The target is an archaeal ADP-ribose pyrophosphatase. Its binding site combines a strand available for backbone pairing, a group of aromatic side chains, and loops rich in charged residues.

Target sequence: MEEKSREHVGAYTCVFNSDFSEMLLLWRKKEERDGKVIKGWGNVGGSVEPGETALEACAREAREEIGIDFDPKKLIHIGSKTSPETSLRKWSIYFYAVSMDESSEIKLNDESRGYGWFDRKELPNETLDSKEDILGWWALAEKAFKNGQIHI

The starting design is a 92-residue minibinder: QNLRPVFHMVQPPSAEDNILRLLQAIKRDLGGVNTELLTARYQVEGSDEVHEVDLDAAVPDSAVDEDIDLEDLAEDADPDGPKLRVILLRPQ

In silico complex, binder last:
């Protein structure tokens, strides 16, 4: 019987300042995952744990990684990615968006070395997702905000 | 003028005089970011001394070392050593 890969589910939040001009990115400590070195600037988030939804994981990760208790009703699903059909490892990643008052204190846990607020035209050199993907999520979040789907 | 924090880092360098290397690595990693008018404020945790420098003055473009990155500096860090907080501030 072929070994069936367990699906890994990730959930990440694109955190914006109040006017969506800047996105919060965390500088993740280098780690190895599935034989691949992961490092660089990424969104708040991580693995969805057994028994929790992707939305619940986003809220939990924000509490853990940046010390912020987002109201889950304000986290708006903006997209997802899934593993290719040919992949031996099945995965899905869900992206949410939220805005926060940029004057709020961010308290990092030890998974990140730092954080920054980045203008879309001035993203840092090394990002975990491609800059094209980041800009795509930015556009979807702005559209959701203009349609009244993201509440602040 | 009011200043807004736009970048934070909290971790020790590997040696006591590593702040310049850390600022160099930060500026290298921010290569797509306009660093004009960014003030670097830094403080060793537990110290009353707070330092502020203009990032571009402290690390001119000619001093940016393309071979140094933030991960390499952290790899050398003493996990029990003093922590360093670095904040980059931008005028609002």

The binder's first strand runs along target Arg113 to Trp117, its second helix and the next loop lie near target Phe118 and Asn125, and its third helix faces target Trp27, Lys30 and Arg113. All structures here are computer models, and all binding effects are predicted from them rather than measured. Each variant is compared with the template, the best design so far.

If Q11W+G31T were the only difference from the starting design, would predicted binding remain the same?

Yes, about the same. On the binder's first strand, Trp11 rests against target Arg113 as Gln11 does, but without the hydrogen bond. In a binder loop, Thr31 forms backbone hydrogen bonds with target Asn125, which Gly31 only brushes. The changes may offset each other, and neither is kept.

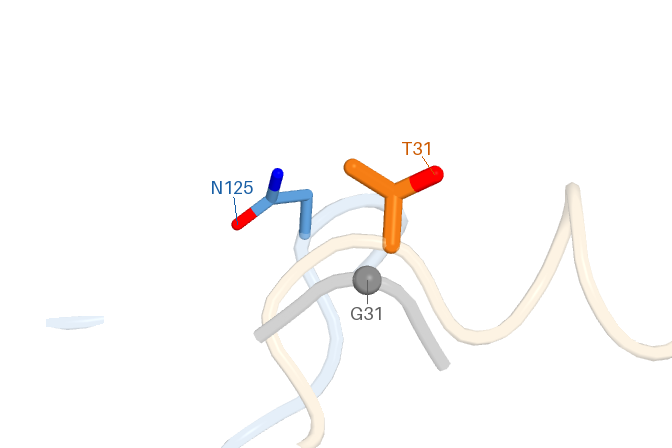
G31T beside target Asn125, with the old side chain in gray, the new one in orange and the target in blue. Here and below, any dashes link polar atoms that lie close in one sampled model; the text counts only contacts that most of the models share.

Tighter or looser binding after N34H?

Looser, the model predicts. Binder Asn34, in a loop, hydrogen-bonds through its backbone to target Glu122, whereas His34 merely leans on that residue. The ring may shift the loop out of bonding position.

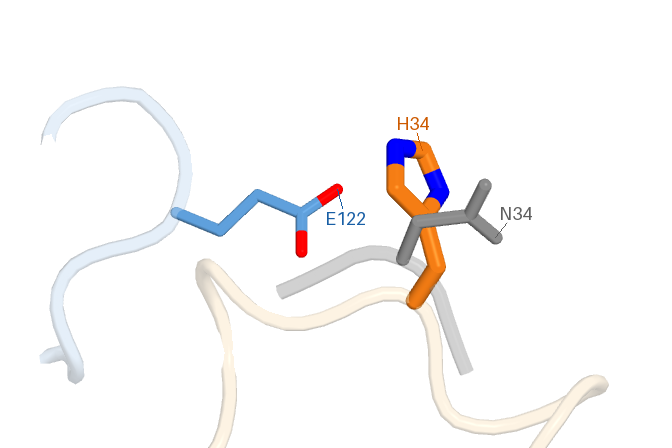
N34H next to target Glu122.

Quick sanity check on D69E+A74Q: gain, loss, or wash?

A predicted loss. In the template, binder loop residue Asp69 forms a salt bridge with target Lys39, and Ala74 in the third helix sits against target Arg113. Both replacements are longer and may fit poorly, but the variant cannot be placed reliably, and neither substitution can be singled out.

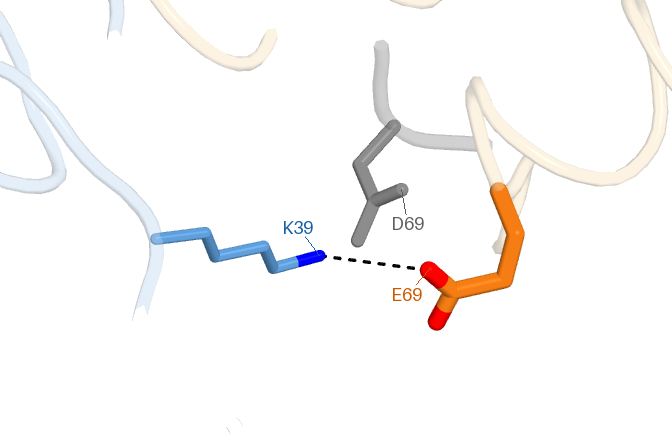
D69E with target Lys39.

With M9F as the only change, would binding stay the same?

No, it is predicted to increase greatly. Met9, on the binder's first strand, lies against target Trp27 and Arg113, while Phe9 meets target Trp41 instead. The backbone of binder Asp29 also gains a hydrogen bond to Trp41, and binder Leu70 reaches Arg113. A rigid, nonpolar ring probably suits the tryptophan's broad surface and helps seat the neighboring helices. This variant becomes the template.

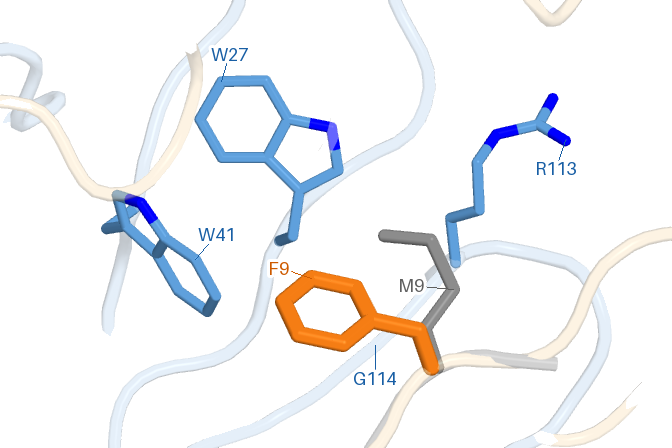
M9F among target Trp27, Trp41, Arg113 and Gly114.

Is binding tighter or looser after L73F?

Neither, really, in the prediction. Binder position 73, in the third helix, makes no lasting contact with the target as leucine or phenylalanine, so the ring seems to have nothing to engage. The template is unchanged.

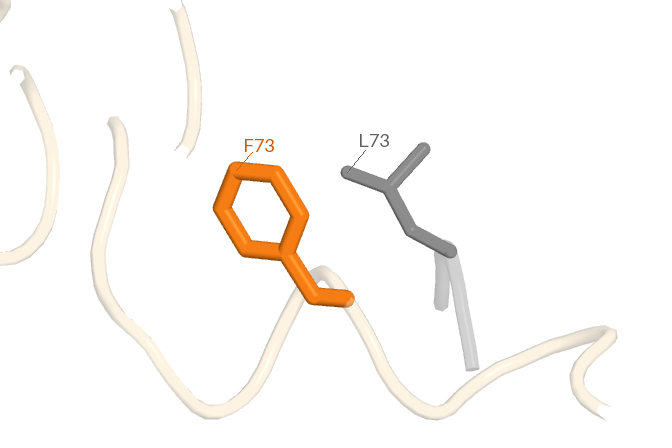
L73F, with no target residue near enough to draw.

Is G32Q a gain, a loss, or a wash?

A large predicted loss. Either residue in this binder loop only grazes target Glu122, Leu123 and Asn125, but other contacts move. The backbone bond to target Asn125 passes from binder Gly31 to Asp29, binder Val33 leaves target Pro124, and binder Glu71 replaces Leu70 in packing against target Arg113. Glycine may allow a backbone turn that glutamine resists.

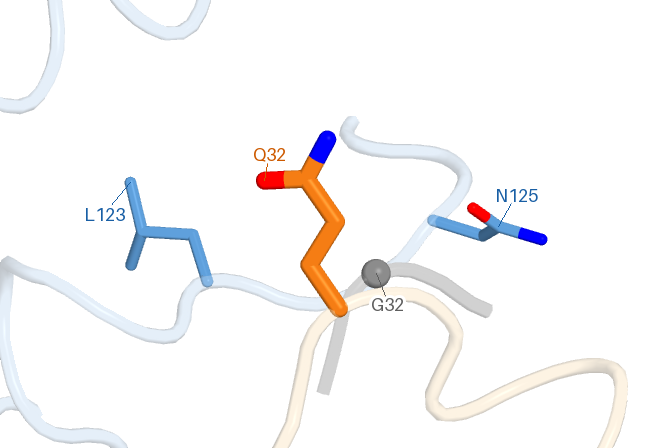
G32Q near target Leu123 and Asn125.

If the template differed only by V6P+Q11F, would binding hold steady?

No, it is expected to decrease. On the binder's first strand, Val6 shares a backbone hydrogen bond with target Trp117, while Pro6 just skims target Tyr115 and Gly116. Binder Phe11 trades the glutamine's hydrogen bond to target Arg113 for packing. Proline has no amide hydrogen and pairs poorly in strands, a plausible cause, though it is not tested alone.

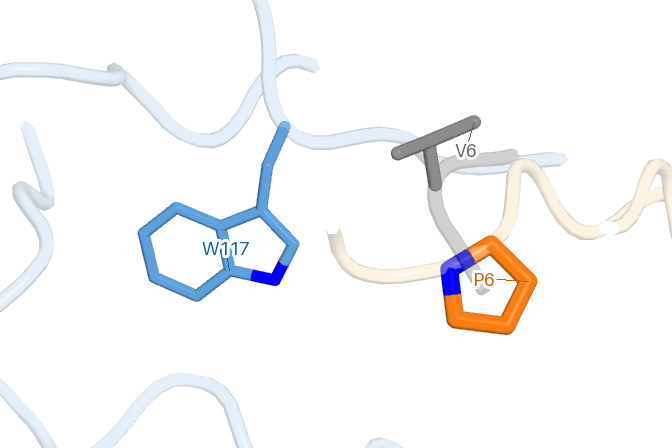
V6P beside target Trp117.

Does G32A make binding tighter or looser?

Much looser, by prediction. Binder Ala32 lacks even the glycine's light contacts. The backbone bond to target Asn125 again moves from binder Gly31 to Asp29, with Arg28 joining in. Binder Asp29 loses its bond to target Trp41, and binder Val33 slides from target Phe118 to Glu122. Since even a methyl group is costly, the loop probably depends on glycine's backbone freedom.

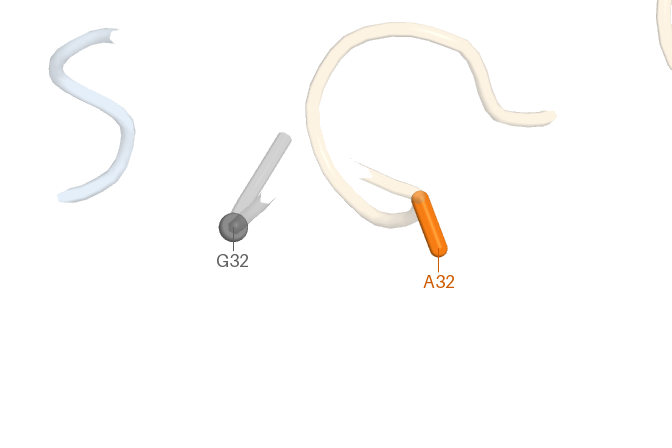
G32A, with the old binder laid onto the new pose and no target residue close enough to draw.

A quick check on F7T+R90G: gain, loss, or wash?

A large computed loss. The substitutions remove the ring of binder Phe7, which extends from the first strand onto target Gly116 and Phe118, and the salt bridge from Arg90, on the binder's fourth strand, to target Glu122. No dependable binding arrangement emerges, and either removal could be responsible.

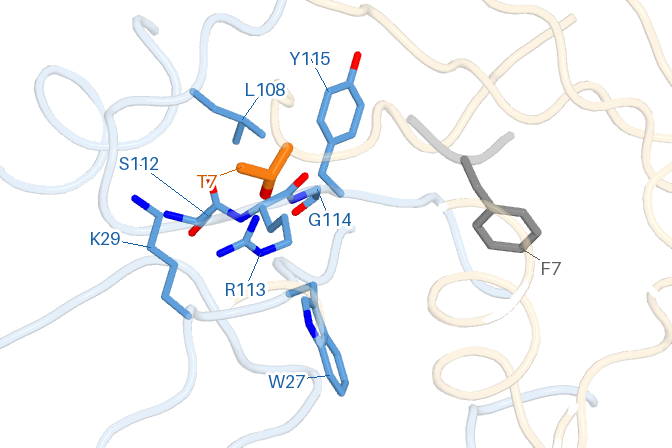
F7T, overlaid on the earlier design's pose, with target residues including Trp27, Arg113 and Tyr115.

Would binding remain the same with V33H alone?

No, modelled binding would decrease. Binder loop residue Val33 nestles against target Phe118 and Pro124, whereas His33 lies on target Glu122, whose backbone now bonds to binder Asn34. Binder Asp29 leaves target Trp27 and Trp41, and binder Arg28 and Asp29 replace Gly31 at target Asn125. A compact hydrophobic side chain appears to anchor this loop better than a polar ring.

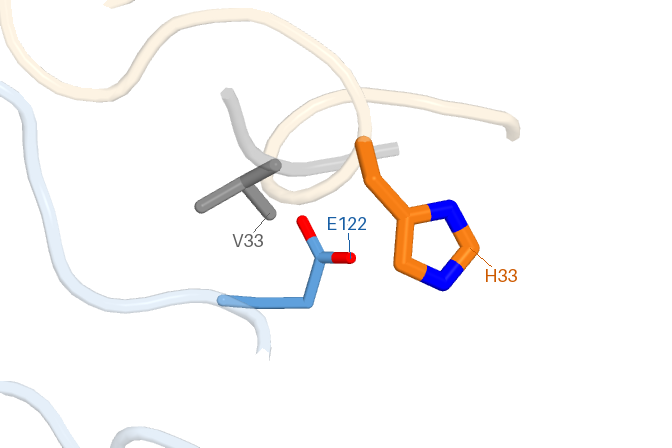
V33H near target Glu122, with the old binder superimposed on the new pose.

Tighter or looser with L70D?

Far looser, according to the prediction. Leu70, in the binder's third helix, presses against target Arg113. Aspartate might seem a natural partner for arginine, yet the model finds no convincing placement for this variant. The contact probably relies on nonpolar bulk, and a short, charged side chain is costly to bury.

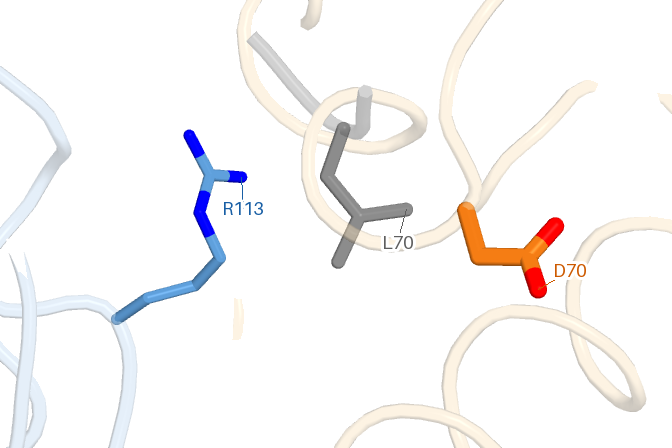
L70D beside target Arg113, with the variant laid onto the earlier design's pose.

Gain, loss, or wash for N34Y+E71K?

A large loss is predicted. Binder Asn34 now hardly reaches target Glu122, but Glu71, in the third helix, lies against target Lys30, hydrogen-bonds to its backbone and forms a salt bridge with target Arg113. Lysine there would face positive neighbors. Repulsion is a reasonable guess, although the variant's contacts are uncertain and the tyrosine may contribute.

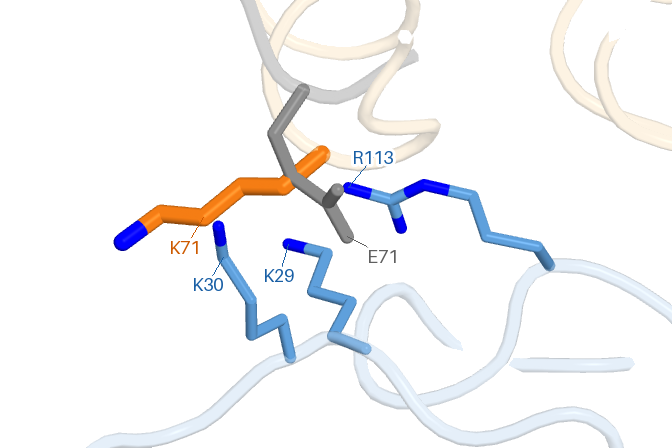
E71K with target Lys29, Lys30 and Arg113.

If F9M+L30P were the only difference, would binding be unchanged?

No, it is predicted to fall sharply. In the template, binder Phe9 touches target Trp41, and Leu30 in the second helix touches target Trp41 and Phe118. The variant has no trustworthy pose. Methionine reverses an earlier gain and proline may distort the helix, but their shares cannot be separated.

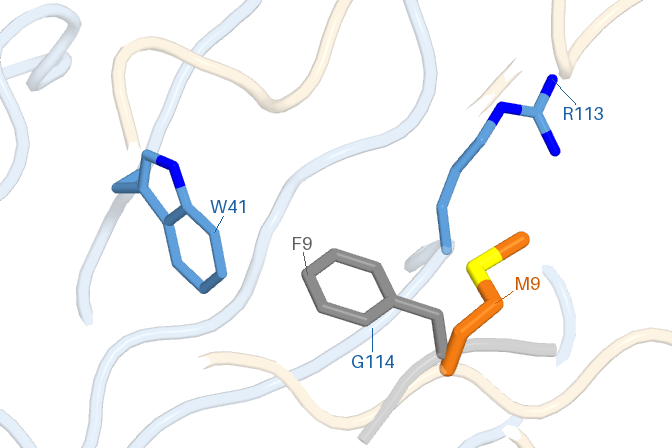
F9M near target Trp41, Arg113 and Gly114.

After D29A, is binding tighter or looser?

Tighter, in the model. In the binder's second helix, Ala29 gives up the aspartate's hydrogen bond to target Trp27, but still sits against that ring and keeps the backbone bond to target Trp41. Binder Arg28 gains a salt bridge with target Glu126, while also nearing the like-charged target Lys39. A small, uncharged side chain plausibly fits better beside the tryptophans. D29A joins M9F in the template.

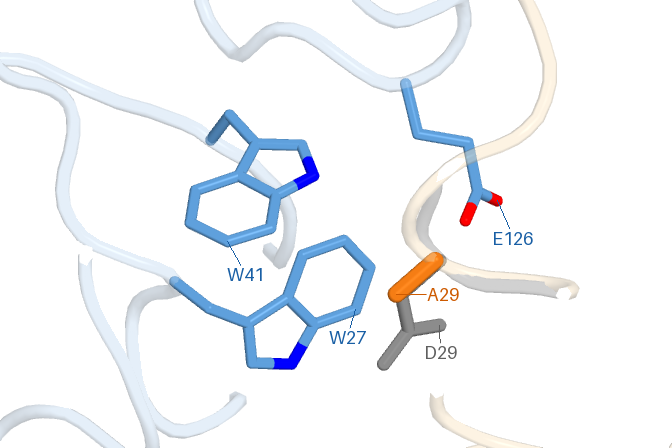
D29A among target Trp27, Trp41 and Glu126.

Quick sanity check on R28L: gain, loss, or wash?

A predicted wash. Leu28, in the binder's second helix, has no persistent target contact, so both the attraction to target Glu126 and the repulsion from target Lys39 disappear, perhaps cancelling out. Binder Leu30 picks up target Trp41, and binder Asp69 forms a salt bridge with target Lys30. The template keeps Arg28.

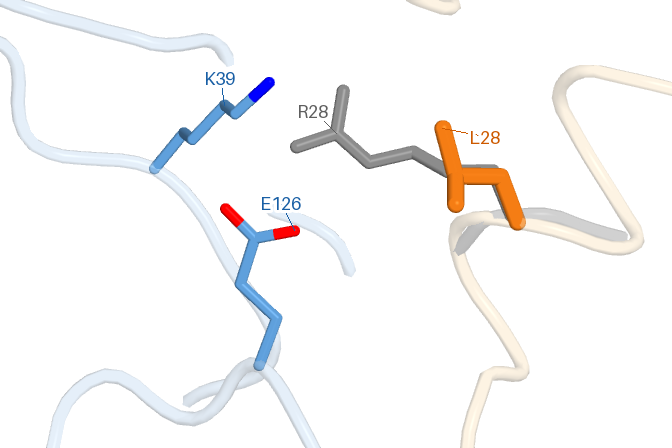
R28L with target Lys39 and Glu126.

Would F9N+E71D leave binding where it is?

No, computed binding would drop steeply. Binder Asn9 loses the ring's contact with target Trp41 and only brushes target Asn109, Ser112 and Arg113. The strand seems to slip: binder Val6 pairs with target Tyr115 instead of Trp117, and binder Phe7 moves from target Gly116 and Phe118 to Trp41. Binder Asp71 stays against target Lys29 and Lys30, exchanging a hydrogen bond to target Trp27 for one to the Lys30 backbone and a salt bridge with Arg113. The slip may explain the loss, but neither substitution is isolated.

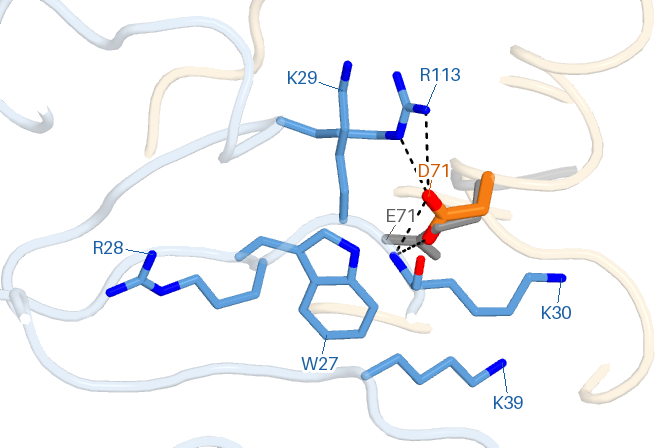
E71D amid target residues including Trp27, Lys29, Lys30 and Arg113.

Tighter or looser binding after F9Y?

Looser, as modelled. Binder Tyr9 rests on target Arg113 instead of Trp41. Binder Phe7 again abandons target Gly116 and Phe118 for Trp41, and binder Asp72 loses a salt bridge with target Lys30. The added hydroxyl appears unwelcome where phenylalanine fits, so being aromatic is probably not enough.

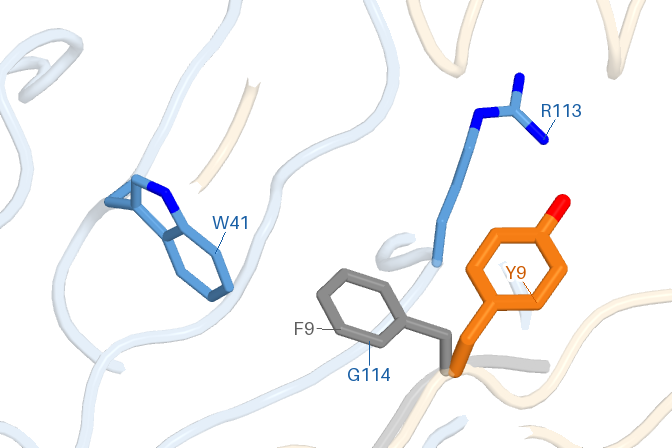
F9Y near target Trp41, Arg113 and Gly114.

Does P13A+L73F come out as a gain, a loss, or a wash?

A predicted gain. Neither binder position, 13 in the first helix or 73 in the third, holds a steady target contact before or after. Binder Asp69 gains packing against target Lys39, while binder Asp72 loses its salt bridge with target Lys30. These contacts do not explain the result. L73F alone is neutral on an earlier template, which points to P13A or the combination without settling it. Both are kept.

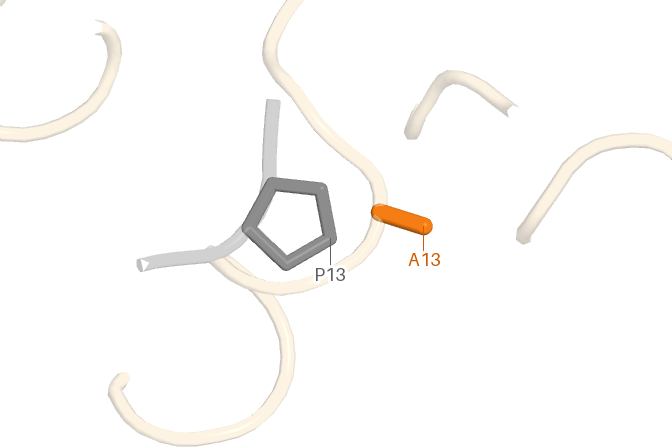
P13A, with no target residue within drawing range.

The best design overall carries M9F+P13A+D29A+L73F. It is predicted to bind far better than the start, and its interface is modelled with confidence.

Its sequence is: QNLRPVFHFVQPASAEDNILRLLQAIKRALGGVNTELLTARYQVEGSDEVHEVDLDAAVPDSAVDEDIDLEDFAEDADPDGPKLRVILLRPQ

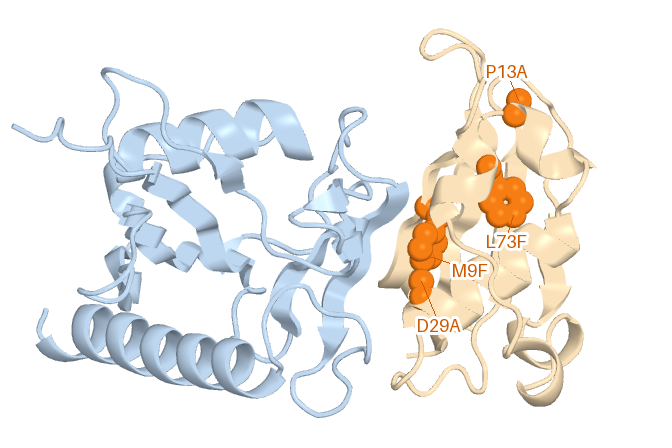
The whole final complex, with the target pale blue, the binder pale orange and the side chains that differ from the start as orange spheres.

What does this target want from a binder?

The predictions favor a paired strand flanked by nonpolar side chains. Binder Val6, His8 and Val10 bond through their backbones to target Trp117, Tyr115 and Arg113. Binder Phe7 covers target Gly116 and Phe118, and binder Phe9 meets target Trp41, doing better than methionine or tyrosine.

In the second helix and its loop, they favor a small Ala29 against target Trp27, hydrophobic Leu30 and Val33 around target Phe118, and glycine at binder position 32. In and just before the third helix, they favor nonpolar Leu70 against target Trp27 and Arg113, with acidic Asp69 and Glu71 facing target Lys39 and Arg113. Binder Ala13 and Phe73 help as a pair, for unclear reasons.

The predictions argue against a side chain at binder position 32, polar groups at 9, 33 or 70, and histidine at 34. Less certainly, because the evidence comes from paired substitutions, they also disfavor proline at 6 or 30, a positive charge at 71, longer side chains at 69 and 74, and removing Phe7 together with Arg90.